Substitutions in a nanobody designed against Bphy_0213

The target is the UPF0250 protein Bphy_0213 from Paraburkholderia phymatum.

Target sequence: MSPVNESLIDFPCDFPIKVMGKSHPDFQTTIVEVIRQFDGGFDAERVEVRPSSGGNYTGLTVTVRALNREHLDDIYRALTGHPMVKVVL

Starting nanobody, numbered sequentially along its chain: ELQLVESGGGLVQAGGSLTVSCAASGFTLSYDNMGWSRQAPGKERELVAYINYKGKLFYEDTVKGRFTISRDNAKNTLYLQMNSLKPEDTAMYYCARQDTERPYAIYWGQGTQVTVSG

Structure prediction before any mutation:
Amino acid sequence: MSPVNESLIDFPCDFPIKVMGKSHPDFQTTIVEVIRQFDGGFDAERVEVRPSSGGNYTGLTVTVRALNREHLDDIYRALTGHPMVKVVL
Amino acid sequence: ELQLVESGGGLVQAGGSLTVSCAASGFTLSYDNMGWSRQAPGKERELVAYINYKGKLFYEDTVKGRFTISRDNAKNTLYLQMNSLKPEDTAMYYCARQDTERPYAIYWGQGTQVTVSG
């Protein structure tokens, strides 16, 4: 399994981001709001939800339209800095 | 040159303990987000434990309370202390590095096998 390398990414592209945080009724809605600040056409129906076995955390896969490296970096930075978010992959 | 080298895997009886290590070179481990993932035969790789550069912790539900992720900055080494091991913990355990400046790129080590019998 190889790491994703930025030199292999052709922008613009649809890029899947995994976001994990403590379960909260507003978690998904909040993350979608963050994504939409960077991807105005983001479709909330494109969110995949991965529940944890014990219910303590919620995993989301959000597929964003990434325009370039700086745009993708900005999205990751916003998610990583969000208080509800524990992991962004 | 960046390297992640896992060690410390082995065969252990159910209920036992094991510590796996990940020696990092080519970067300062404490400035990045680090984690342990595992992959059992026929299954997808799953995140087990994670520590971000600010020290924020995450544990997968089935290991919470049994596993502890930690780092030793002086040795530039990441650890996973595994207690109360169960047969379902059997997997290849991979050290992962997420560069805080390029977080969409995840770098993996070669893995160390943990096998829990009984």

All structures and binding effects are computational predictions, not experimental measurements.

1. The starting nanobody is the first parent sequence, and it receives two CDR3 substitutions, E101→D and I106→M. E101 only grazes target D73, while I106 rests against target L89. When binding is assessed, the variant is predicted to bind about as strongly as the parent, which is kept. M106 still meets target L89, and the backbone of D101 forms a hydrogen bond to target R77, but binder K56 loses its hydrogen bond to the backbone of target V85. Either nonpolar side chain seems adequate at position 106.

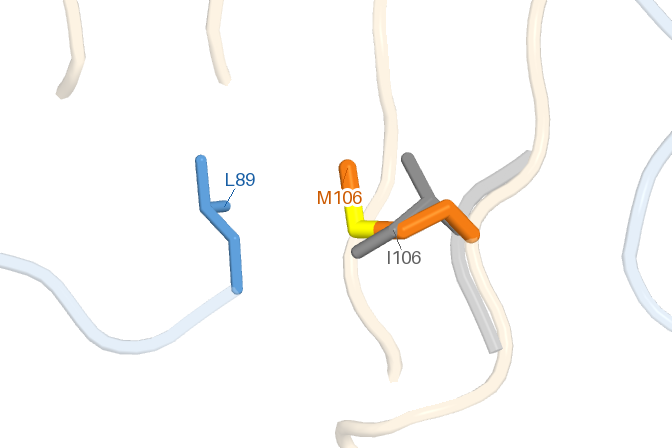
I106→M beside target L89, with the old side chain in gray, the new one in orange and the target in blue. Here and below, any dashes link polar atoms that lie close in one sampled model; the description keeps to bonds found in a majority of the models.

2. This variant carries D99→L and A105→L, both in CDR3. D99 has no lasting contact with the target, and A105 just brushes target V4. Against the parent sequence, predicted binding is stronger, and both substitutions are carried forward. L105 lies against target E6, while L99 still has no steady partner. Binder R102 and Y104 also gain packing and a hydrogen bond, respectively, with target D73. The larger side chain at 105 may help seat the loop, although an indirect contribution from L99 cannot be excluded.

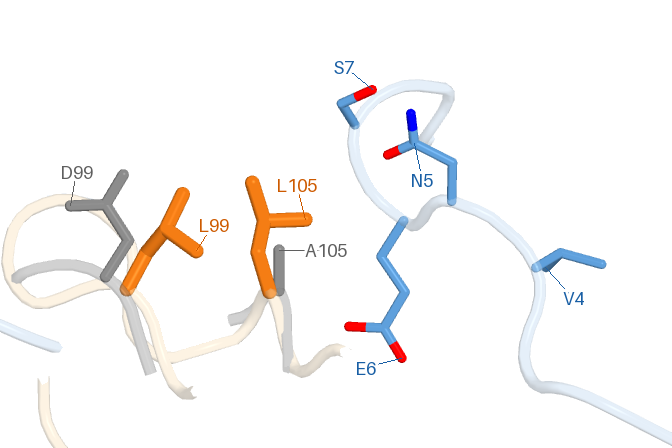
A105→L and D99→L, with target V4, N5, E6 and S7.

3. F58→W in CDR2 is paired with E101→D in CDR3. F58 sits against target M20, Y57 and V87, and E101 lightly touches target D73. With this pair, modelled binding gets worse, so the parent sequence stays. W58 keeps the same neighbors, but D101 has no steady contact, and binder R102 loses its salt bridge to target D73 and its packing against target R69 and D73. A disturbance of CDR3 may contribute, but neither substitution can be blamed alone.

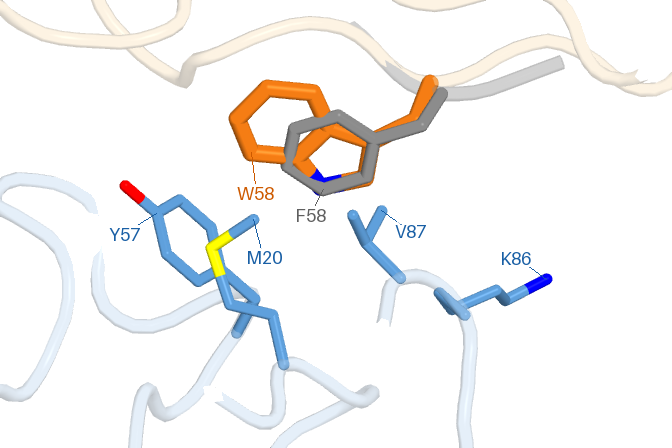
F58→W among target M20, Y57, K86 and V87.

4. Two serines enter CDR3 through L105→S and Y107→S. L105 contacts target E6, whereas Y107 has no steady partner in this parent. The variant is predicted to bind less strongly than the parent sequence and is set aside. S105 forms hydrogen bonds to target E6 and the backbone of target V4, and S107 touches target P3. However, binder D61 loses its bonds to the backbone of target G54 and G55. Interface hydrogen bonds replace bonds to water, so the new ones may not repay the loss of two large side chains.

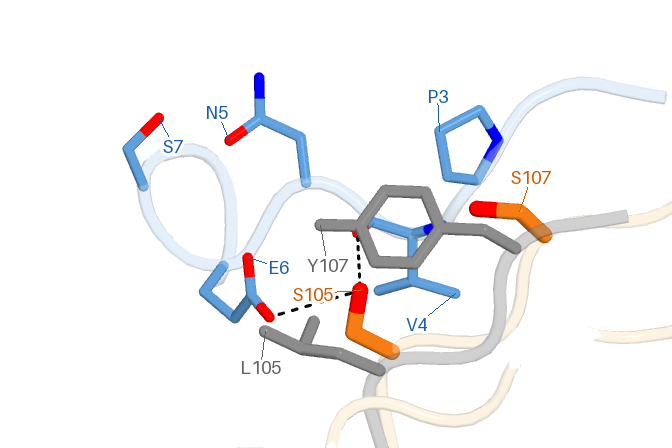
L105→S and Y107→S along target residues P3 to S7.

5. Y50→W in CDR2 accompanies R102→K in CDR3. Y50 leans on target V87, while R102 forms a salt bridge with target D73 and lies against the similarly charged target R69. Compared with the parent sequence, computed binding is about equivalent, and neither substitution is kept. W50 reaches target L89 as well as V87. K102 pairs with target E6 instead of D73 but remains near R69. Trading one salt bridge for another, with the repulsion unresolved, plausibly changes little.

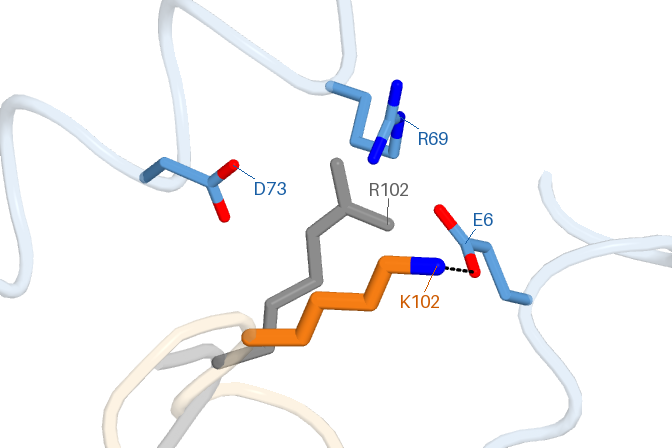
R102→K near target E6, R69 and D73.

6. Here Y31→D in CDR1 joins F58→W in CDR2. Y31 makes no persistent target contact, and F58 occupies the patch formed by target M20, Y57 and V87. For this pair, predicted binding stays about where it was, and the parent sequence is retained. D31 also finds no partner, and W58 covers the same patch. The larger ring apparently fits without offering an advantage over phenylalanine.

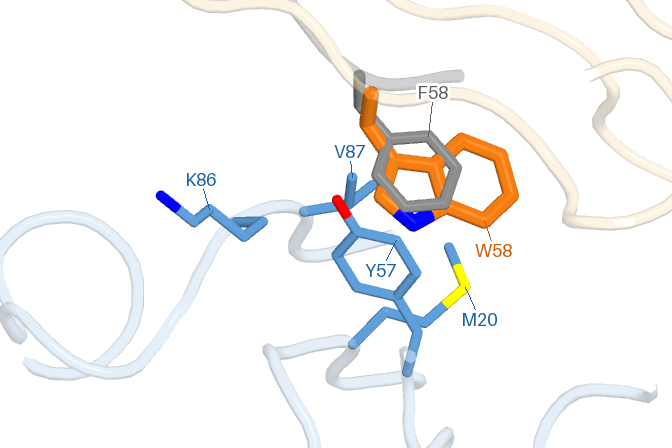
F58→W, with target M20, Y57, K86 and V87.

7. Neighboring CDR3 positions change through Y104→W and L105→H. Y104 nestles among target I9, F15, L72 and Y76 and forms a hydrogen bond to target D73, while L105 meets target E6. On assessment, the variant is expected to bind less strongly than the parent sequence and is dropped. W104 keeps the tyrosine's partners and adds target E6 and R69, and H105 bonds to the backbone of target V4. Binder D61, however, loses contacts with target G54 and G55. The bulkier ring may shift the binder, or histidine may be a poor replacement for leucine.

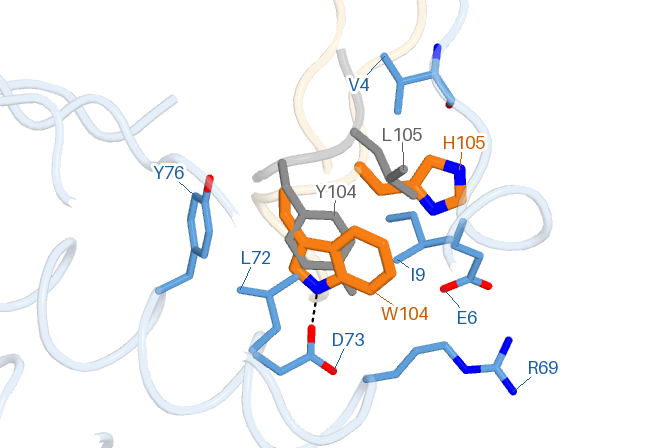
Y104→W and L105→H, with target V4, E6, I9, R69, L72, D73 and Y76.

8. F58→W in CDR2 is now combined with E101→A in CDR3. F58 contacts target M20, Y57 and V87, and E101 skims target D73. Relative to the parent sequence, predicted binding is roughly equivalent, so the parent stands. W58 additionally reaches target K86, while A101 remains marginal to the interface. The glutamate's charge therefore seems dispensable. Together with variant 6, this suggests that W58 alone does not explain the decline in variant 3.

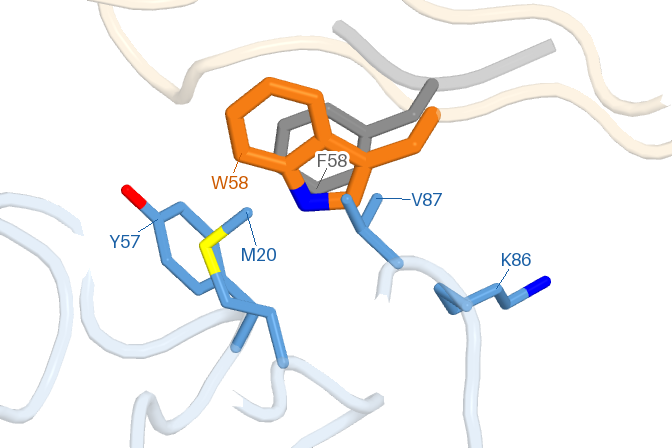
F58→W beside target M20, Y57, K86 and V87.

9. The substitutions are P103→T and L105→Q in CDR3. P103 rests on target Y76, and L105 on target E6. Here predicted binding gets far worse, and the variant is discarded. The binder cannot be placed reliably on the target, so there are no new contacts to interpret. Both substitutions put polar groups where nonpolar side chains had packed, which could unsettle the loop on either side of binder Y104.

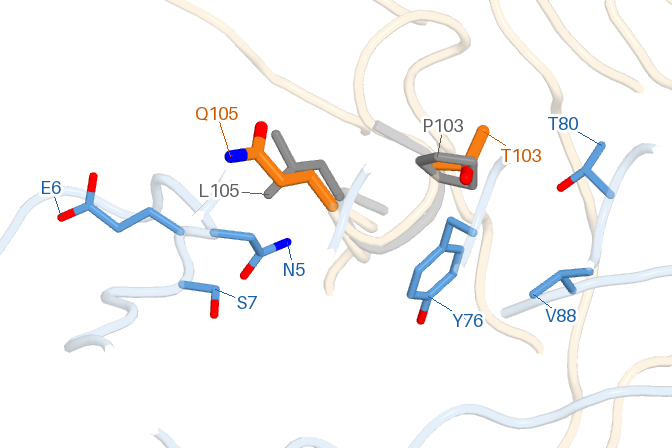
P103→T and L105→Q, with target N5, E6, S7, Y76, T80 and V88.

10. Y104→V is paired with L105→H in CDR3. Y104 spans target I9, F15, L72 and Y76 and bonds to target D73, while L105 adjoins target E6. This variant is computed to bind less strongly than the parent sequence, which remains in place. V104 touches target E6, L72, D73 and Y76 but loses I9, F15 and the hydrogen bond. H105 forms hydrogen bonds with target E6, and binder R102 loses its salt bridge. Valine is probably too short for this hydrophobic site, although L105→H, shared with variant 7, could contribute to both declines.

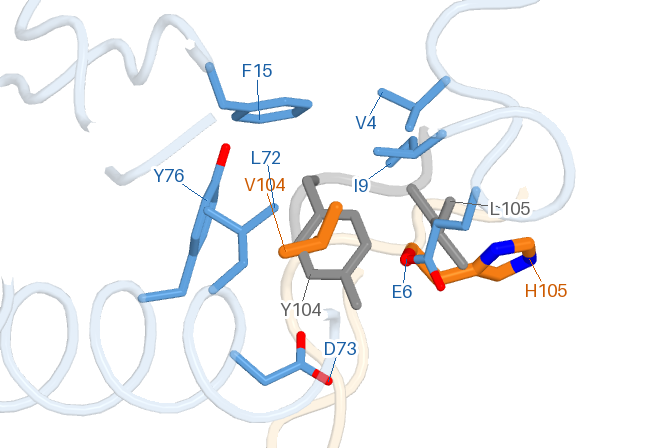
Y104→V and L105→H, with target V4, E6, I9, F15, L72, D73 and Y76.

11. This variant introduces Q98→R and I106→F in CDR3. Both old residues engage one target strand: Q98 forms a hydrogen bond to the backbone of V88, and I106 sits against L89. Set against the parent sequence, predicted binding is far weaker, and neither substitution is adopted. No dependable model of the complex emerges to show why. Arginine may be unable to reproduce the glutamine's bonding geometry, or the rigid phenyl ring may crowd the strand.

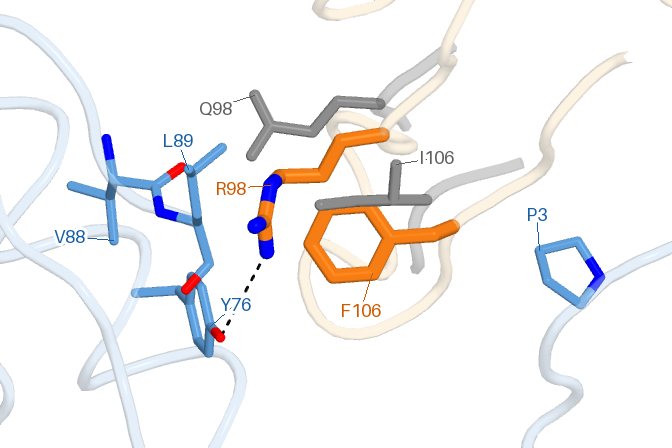
Q98→R and I106→F near target P3, Y76, V88 and L89.

12. L29→I in CDR1 comes with R102→H in CDR3. L29 has no steady target contact, and R102 bridges to target D73 while lying close to the positive target R69. With these substitutions, modelled binding gets slightly better, and the variant becomes the parent sequence. H102 forms a hydrogen bond to target D73, though binder Y104 loses its own. I29 has no partner, while binder L47 and Y50 gain contact with target L89. A mostly neutral histidine may satisfy the aspartate without repelling the arginine, but its effect is not separated from that of I29.

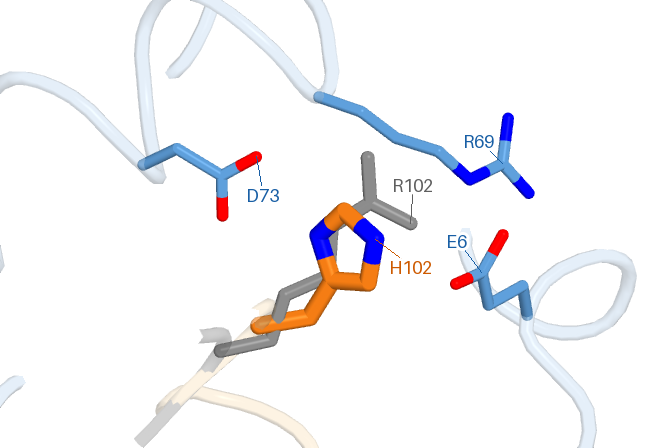
R102→H beside target E6, R69 and D73.

13. H102→R and Y104→H are made together in CDR3. H102 bonds to target D73, and Y104 lies among target I9, F15, R69, L72 and Y76. The variant is predicted to bind less strongly than the parent sequence and is not retained. R102 forms salt bridges with target E6 and D73 but again approaches target R69. H104 bonds to target D73 and loses target I9. Renewed repulsion and a smaller, more polar ring may outweigh the added bonds. Binder E44 also loses its salt bridge to target R50.

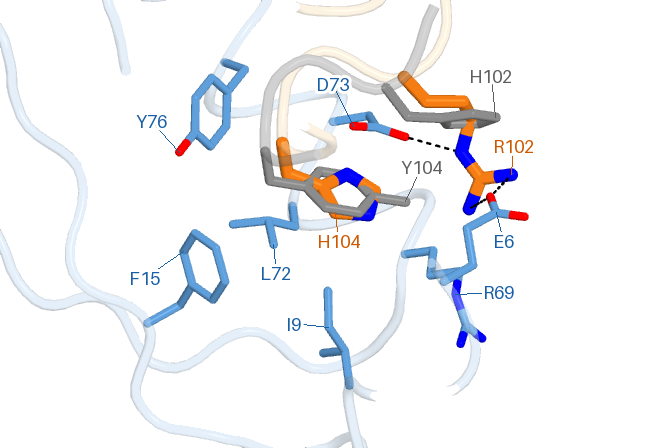
H102→R and Y104→H, with target E6, I9, F15, R69, L72, D73 and Y76.

14. Two CDR2 rings are enlarged by Y50→W and F58→W. Y50 contacts target V87 and L89, and F58 contacts target M20, Y57 and V87. Versus the parent sequence, expected binding is about equivalent, and the parent is kept. W50 has the same partners, and W58 adds target K86, while binder L47 loses target M20 and binder E44 loses its salt bridge. The smaller rings probably cover this surface well enough already.

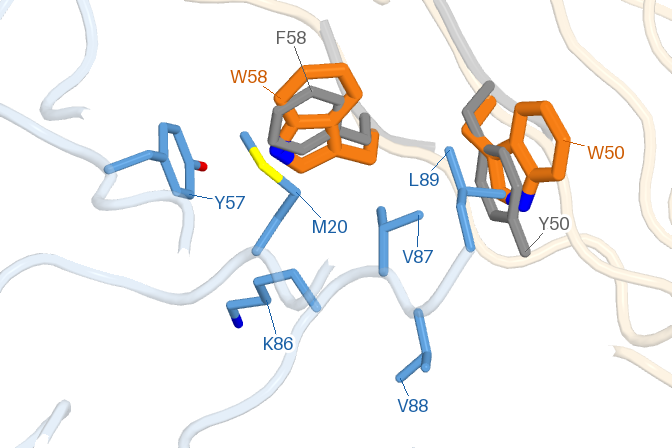
Y50→W and F58→W, with target M20, Y57 and K86 to L89.

15. Y31→K in CDR1 is combined with P103→A in CDR3. Y31 lacks a steady partner, and P103 touches target Y76. For this pair, predicted binding gets better, and both substitutions pass into the parent sequence. A103 still touches target Y76, and K31 makes no lasting contact, so the contacts do not explain the gain. Alanine might relieve the backbone restriction of proline while staying small and nonpolar, unlike the threonine in variant 9, or lysine might act indirectly.

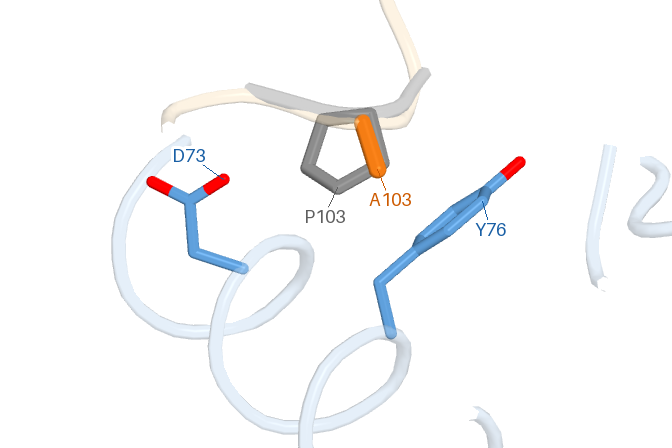
P103→A beside target D73 and Y76.

16. Q98→E and E101→H redistribute charge in CDR3. Q98 bonds to the backbone of target V88, while E101 only brushes target D73 and R77. When assessed, the variant is predicted to bind far less strongly than the parent sequence and is rejected. Its position on the target is too uncertain to assign contacts. Glutamate lacks the amide hydrogens of glutamine and could not donate a bond to a backbone carbonyl. Variant 11 also points to a need for Q98, although neither variant isolates that position.

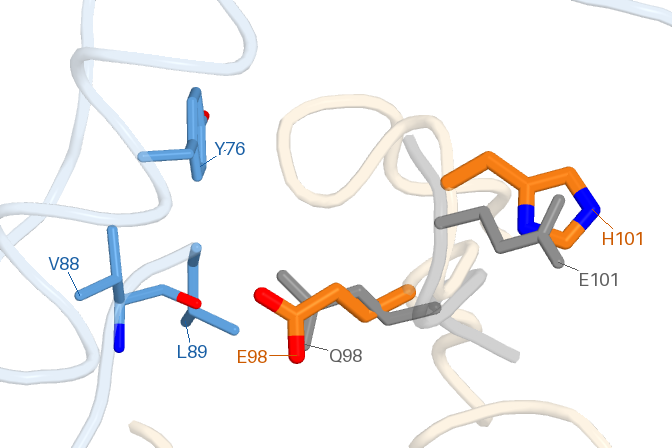
Q98→E and E101→H, with target Y76, V88 and L89.

The best design overall is variant 15, which carries L29→I, Y31→K, D99→L, R102→H, P103→A and A105→L. Its predicted binding is far better than that of the starting nanobody, and its interface is modelled with moderate confidence.

Final sequence: ELQLVESGGGLVQAGGSLTVSCAASGFTISKDNMGWSRQAPGKERELVAYINYKGKLFYEDTVKGRFTISRDNAKNTLYLQMNSLKPEDTAMYYCARQLTEHAYLIYWGQGTQVTVSG

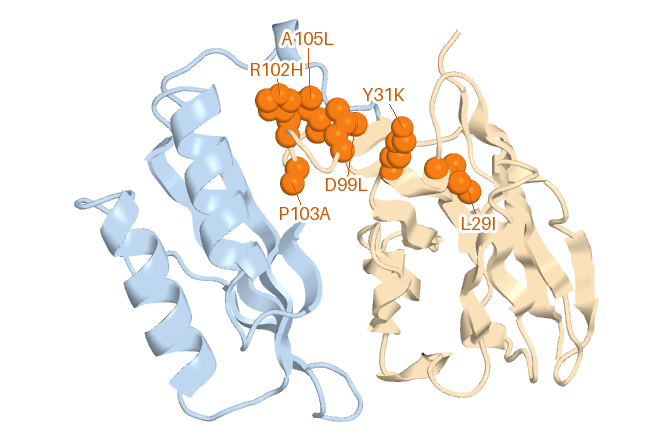
The whole final complex, with the target in pale blue, the binder in pale orange and side chains that differ from the start as orange spheres.

The predictions favor a binder whose CDR3 places tyrosine at 104 among target I9, F15, R69, L72 and Y76. Around it, they favor a small nonpolar residue at 103 against target Y76, leucine at 105 against target E6 and, more tentatively, a neutral hydrogen-bonding residue at 102 beside target D73. Along the target's strands, the favored design keeps glutamine at 98 for the backbone of target V88, with aliphatic residues at 47 and 106 and aromatic rings at 50 and 58 covering target M20, Y57, V87 and L89. Two framework acids, never varied, complete the interface: binder E44 pairs with target R50, and binder D61 bonds to the target loop from S52 to N56.

Because the substitutions come in pairs, advice on any single position is an inference. The predictions argue against a charged residue at 98, replacement of Y104, and polar side chains at 105, even when new hydrogen bonds appear. Tryptophan at 50 or 58 brings no predicted benefit over the smaller rings.